User: A tyrosine sits among small alanines on a helix of my target, an IraD/Gp25-like domain-containing protein from Gammaproteobacteria. How does this minibinder meet it?

Target: MAAGMNESNGAMITGLAELKQRIQRCLRTRKGTLPLRPLFGSNLPELIDAKMTPGFDVDVYAEVAATLAEPANEFRDEFTLHRSYLEIDGHNTVITLEGEYLISGEPVTLEGVRPWA

Starting binder: SRRGIEPFVENLAEVVILKVERGKFDEEMFVRVVEQLINLLKELRAIGLSEKFREKLKEFLKQFKEALKKLKPGSESEKALKKGIEEIEKALAQ

Computed backbone of the complex, before any changes:
Amino acid sequence: MAAGMNESNGAMITGLAELKQRIQRCLRTRKGTLPLRPLFGSNLPELIDAKMTPGFDVDVYAEVAATLAEPANEFRDEFTLHRSYLEIDGHNTVITLEGEYLISGEPVTLEGVRPWA
Amino acid sequence: SRRGIEPFVENLAEVVILKVERGKFDEEMFVRVVEQLINLLKELRAIGLSEKFREKLKEFLKQFKEALKKLKPGSESEKALKKGIEEIEKALAQ
């Protein structure tokens, strides 16, 4: 389940932290801005001005799911998203990702993902 | 792999249903989500559905048909959802 709970070695803790950082970086990268990797990134940067509109939470969930499913982002063999939770605190948006870490086959929760700087 | 694709199909299908149920959505974003779902469905058809997911997809089909009734006739949202329904039907026909 969660990295570092008991006998989990430091490699798993490092692996999940590295995955979270990579997901966060990918979500922050506007799709189409990397000339050599035009499909890398997400459309989340387009959503920043819509935070207080109805359906913002659903739009964020959709884009996170699409980003993790995009082969060019290279997460499909590492993590499967089951649910995301959105917390809006002023200009800060924090996302919790609940899913399966496919390398270990265990359910994991990635907290504190900040998709906008 | 099929293990990695079926959950994402489920995720996007749920988003489509929620957007229609809430009734206020950006049409361009809706179309984009449906197109992403269609691409995943085509990929899943090439690999093959699990029997467990086939039943889930049947339920999504029913929900999509009900959602279609709520969309403005002739809209881009309606056209996209019709294509999504067709892709689900193709996947179930295998």

Model: The binder's first helix touches that tyrosine, Tyr61, through Asn11 and Val15, while its second helix reaches target Ala66, Ala69 and Arg76. All structures and outcomes here are computed predictions, unconfirmed by experiment. Each step makes swaps in the incumbent, the best design so far, and is judged against it.

User: What does E14N/V15I do?

Model: It is predicted to be neutral, so the incumbent stays. Binder position 14 has no stable contact either way, and isoleucine, a methylene larger than valine, covers the same target residues, Tyr61 and Ala62.

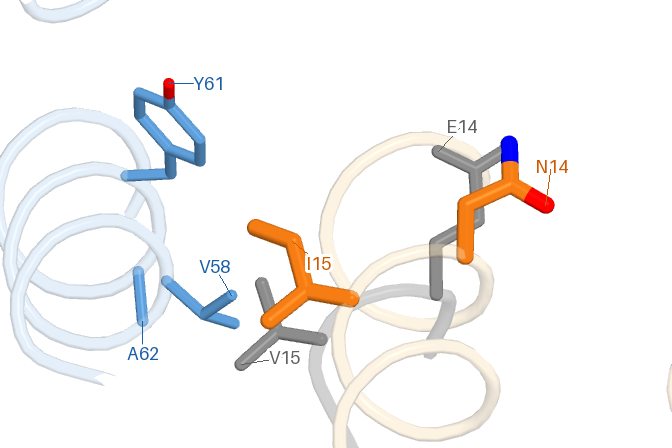
E14N/V15I is shown with old side chains in gray, new ones in orange, and target Val58, Tyr61 and Ala62 in blue. These views use one predicted model apiece and draw its polar contacts as dashes; a bond that most other predictions lack is treated as absent in the text.

User: And R22Q/M29L?

Model: Predicted binding is greatly improved, and both swaps are kept. Gln22 gives up arginine's salt bridge to target Asp57, while Leu29 rests against target Leu47, which methionine only grazes. Better hydrophobic packing may outweigh the lost charge pair, but neither swap is tested alone.

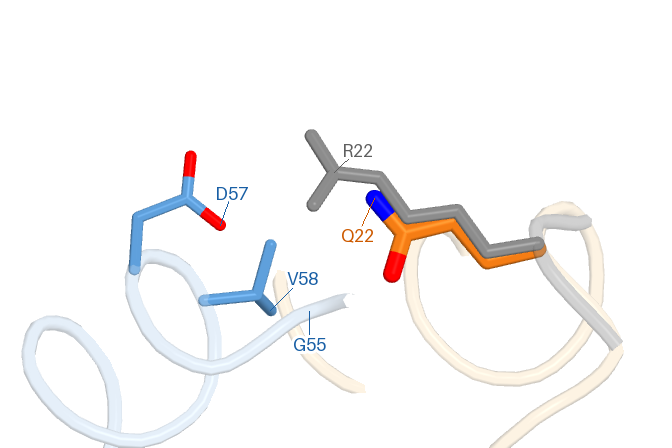
R22Q is shown beside target Gly55, Asp57 and Val58.

User: What about N11T?

Model: It comes out behind in the prediction and is dropped. Threonine keeps asparagine's hydrogen bond to the backbone of target Leu81, but loses the one to Tyr61 and the contact with Ala65, which may explain the cost.

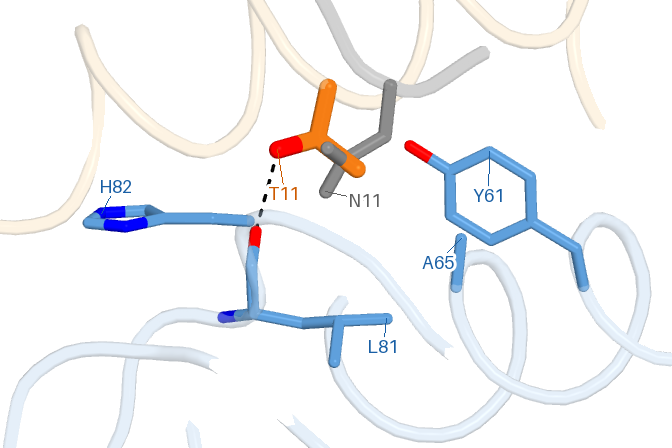
N11T is shown with target Tyr61, Ala65, Leu81 and His82.

User: How does K19M/Q36Y fare?

Model: The pair is predicted to be advantageous and joins the incumbent. Met19 trades a salt bridge with target Asp59 for nonpolar contact with Ala62, still touching Val58. Where glutamine skims target Ala66, Tyr36 lies against it and hydrogen-bonds to target Lys31 and Glu70. Either swap could supply the gain.

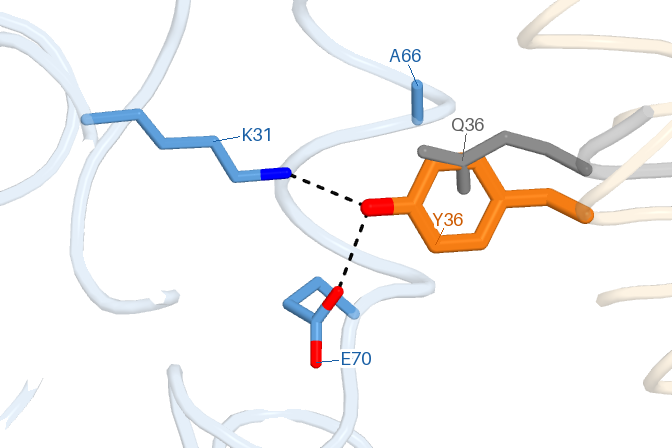
Q36Y is shown with target Lys31, Ala66 and Glu70.

User: What happens with E43H?

Model: It is predicted to be severely damaging. Binder Glu43 forms a salt bridge with target Arg76, which a mostly uncharged histidine is unlikely to replace. The variant cannot be placed reliably, so its own contacts are unknown.

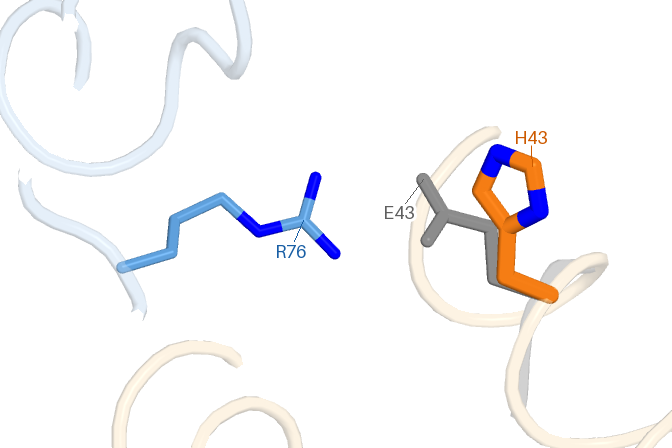
E43H is laid onto the earlier pose beside target Arg76.

User: And L29F?

Model: Predicted binding is sharply reduced. In the incumbent, Leu29 now nestles among target Asp59, Ala62 and Glu63. A rigid ring may be too bulky there, though no dependable pose emerges to show it.

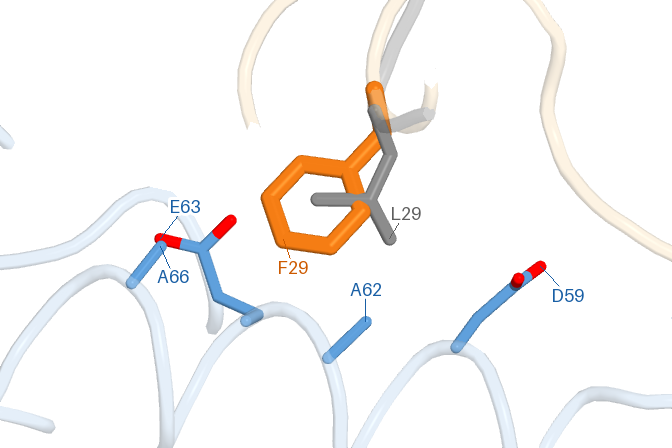
L29F is laid onto the earlier pose near target Asp59, Ala62 and Glu63.

User: What does E14L/R32Q do?

Model: It falls far behind in the prediction. Arg32 pairs with target Glu63 and leans on Asn43, whereas the shorter, neutral glutamine merely brushes them. Binder Leu18 also loses its packing. Position 14 still makes no lasting contact, so the lost arginine is the likelier cause.

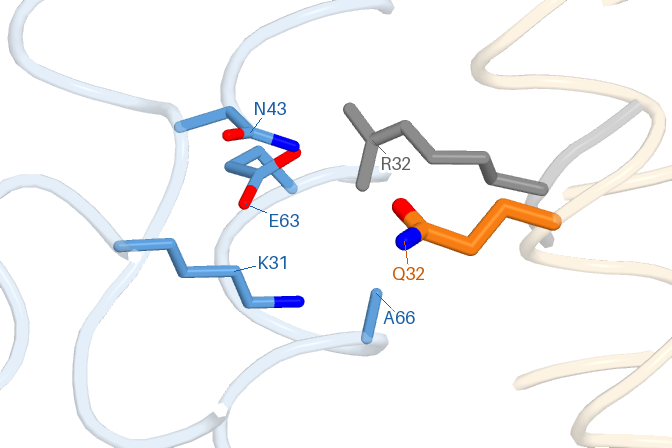
R32Q is shown with target Lys31, Asn43 and Glu63.

User: How about R32L/Y36I?

Model: This step is predicted to be strongly deleterious. Leu32 loses arginine's hold on the target, and Ile36 keeps target Ala66 but cannot make tyrosine's hydrogen bonds. This charged patch seems to suit long side chains with polar tips, though the two effects cannot be separated.

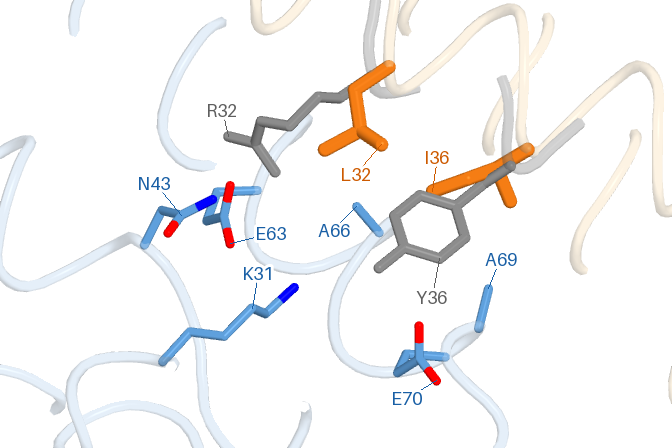
R32L/Y36I is shown with target Lys31, Asn43, Glu63, Ala66 and Glu70.

User: What does N11T do in the present incumbent?

Model: Here it is predicted to be beneficial and is carried forward. Thr11 exchanges the hydrogen bond to target Tyr61 for packing, and bonds to the backbone of His82 as well as Leu81. Binder Gly4 also gains a backbone hydrogen bond to target Thr80. The earlier N11T step gains neither bond, so K19M/Q36Y may seat the binder in a way that suits threonine.

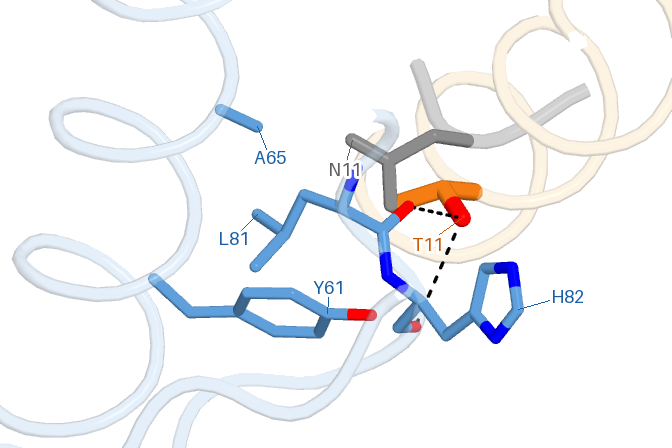
N11T is shown among target Tyr61, Ala65, Leu81 and His82.

User: And Q22P/L29M?

Model: Predicted binding is greatly reduced. Pro22 loses glutamine's contacts with target Gly55 and Val58, and proline can distort a helix. Met29 touches target Leu47 and Ala62 but leaves Asp59 and Glu63. Either change could be responsible.

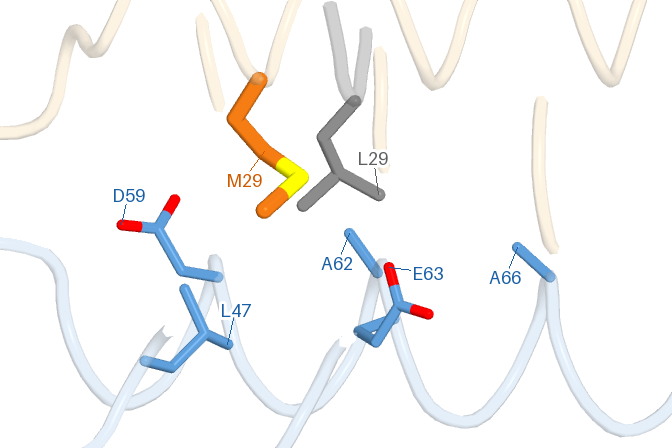
L29M is shown with target Leu47, Asp59, Ala62 and Glu63.

User: What about L12F?

Model: It comes out far behind in the prediction. Leucine touches target Ala65, and phenylalanine extends to Ala66 and Ala69. However, binder Gly4 loses its hydrogen bond and Met19 leaves target Ala62, suggesting that the ring wedges the surfaces apart.

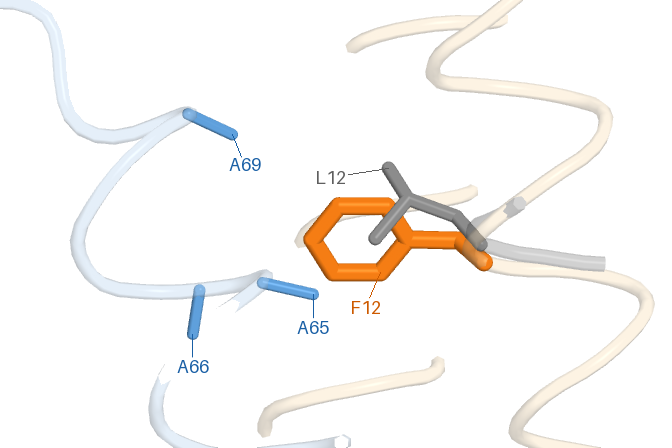
L12F is shown against target Ala65, Ala66 and Ala69.

User: How does T11R/E43M fare?

Model: It is predicted to be highly damaging. Met43 cannot form the salt bridge to target Arg76, and threonine's bonds to the target backbone disappear. The binder adopts another pose, with its Arg11 pairing with target Glu63, perhaps because both anchors are gone.

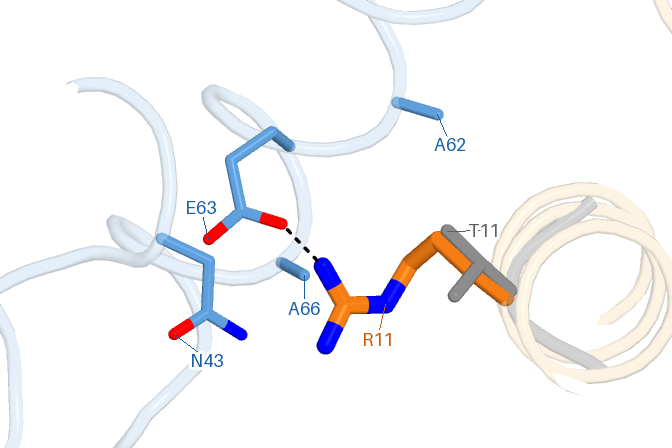
T11R is shown near target Ala62, Glu63 and Ala66, with the old binder laid onto the new pose.

User: What happens with F8G?

Model: Predicted binding is reduced. Phe8 covers target Leu68, Ala69 and Thr80, while glycine scarcely reaches Thr80. The lost nonpolar packing probably matters, and glycine may also loosen the helix.

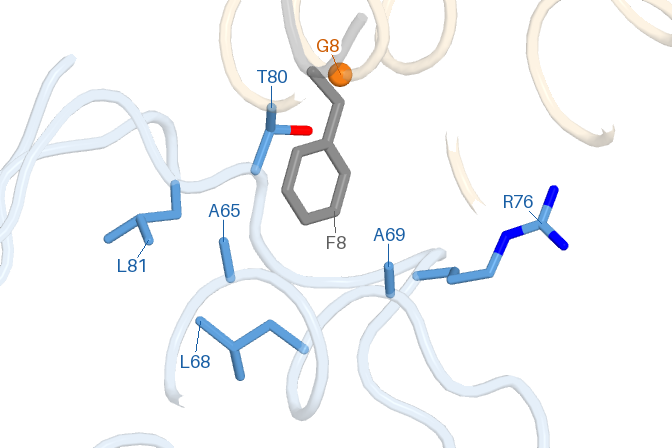
F8G is shown with target Leu68, Ala69 and Thr80.

User: And V15M/L18N?

Model: The pair is predicted to be severely deleterious. Val15 sits on target Tyr61 and Ala62, and Leu18 on target Val58 and Tyr61. Methionine may crowd this patch and asparagine may be too polar for it, but the variant has no trustworthy pose to check.

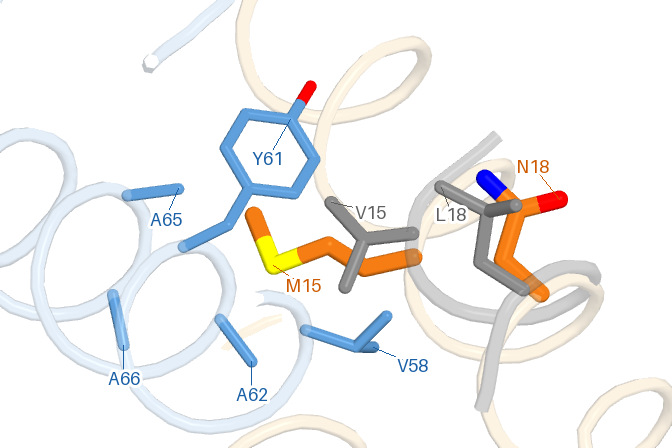
V15M/L18N is shown with target Val58, Tyr61 and Ala62.

User: What does L29F do with binder Thr11 in place?

Model: Again it lands far behind in the prediction. Leucine's fit against target Asp59, Ala62 and Glu63 gives way to an uncertain placement, consistent with limited room for a ring.

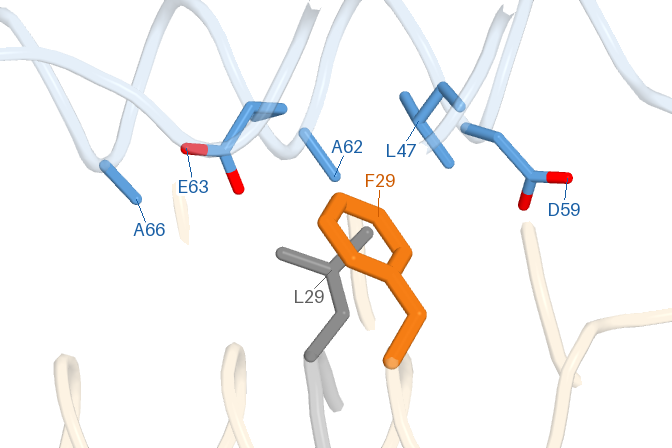
L29F is shown near target Leu47, Asp59, Ala62 and Glu63.

User: And L29F/R32H?

Model: Predicted binding is much reduced. Phe29 reaches the same target residues as leucine, but the binder shifts and its Arg3 loses a salt bridge to target Glu100. His32 hydrogen-bonds to target Asn43, without arginine's pairing to Glu63. Both bulk and lost charge may contribute.

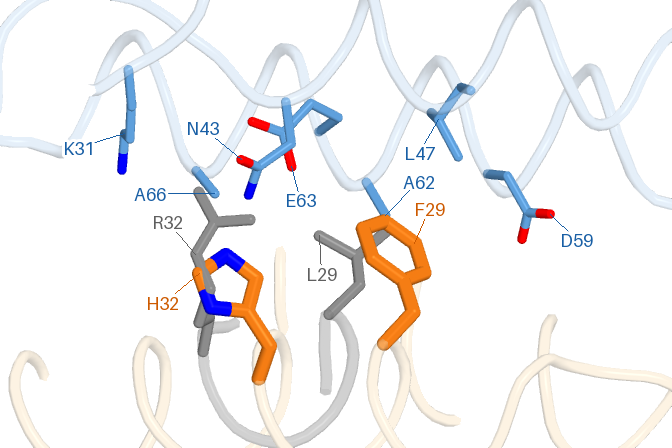
L29F/R32H is shown with target Asn43, Asp59, Ala62 and Glu63.

User: Which design is best overall?

Model: The one carrying N11T/K19M/R22Q/M29L/Q36Y, which comes out far ahead of the start in the prediction and has a confidently modelled interface.

Final binder: SRRGIEPFVETLAEVVILMVEQGKFDEELFVRVVEYLINLLKELRAIGLSEKFREKLKEFLKQFKEALKKLKPGSESEKALKKGIEEIEKALAQ

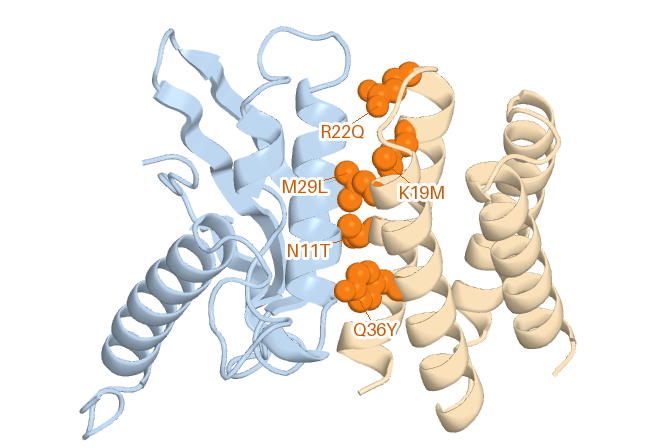
The final complex shows the target in pale blue, the binder in pale orange, and side chains changed from the start as orange spheres.

User: What does this target want from a binder?

Model: The predictions favor a closely fitted nonpolar center. On the binder's first helix, Val15, Leu18 and Met19 cover the target patch of Val58, Tyr61 and Ala62, while Phe8 spreads a ring over target Leu68, Ala69 and Thr80. Leucine suits binder positions 12 and 29.

Around that center, they favor matched polar groups: Glu43 for target Arg76, Arg32 for target Glu63, and Tyr36 for target Glu70. Threonine at binder position 11 suits the target's strand backbone, though it helps only once Met19 and Tyr36 are present. The evidence for binder positions 15, 18, 19, 32 and 36 comes from paired swaps and is less certain.

The predictions argue against phenylalanine at binder position 12 or 29, stripping the side chain from 8, and removing the charge at 43 or, probably, 32.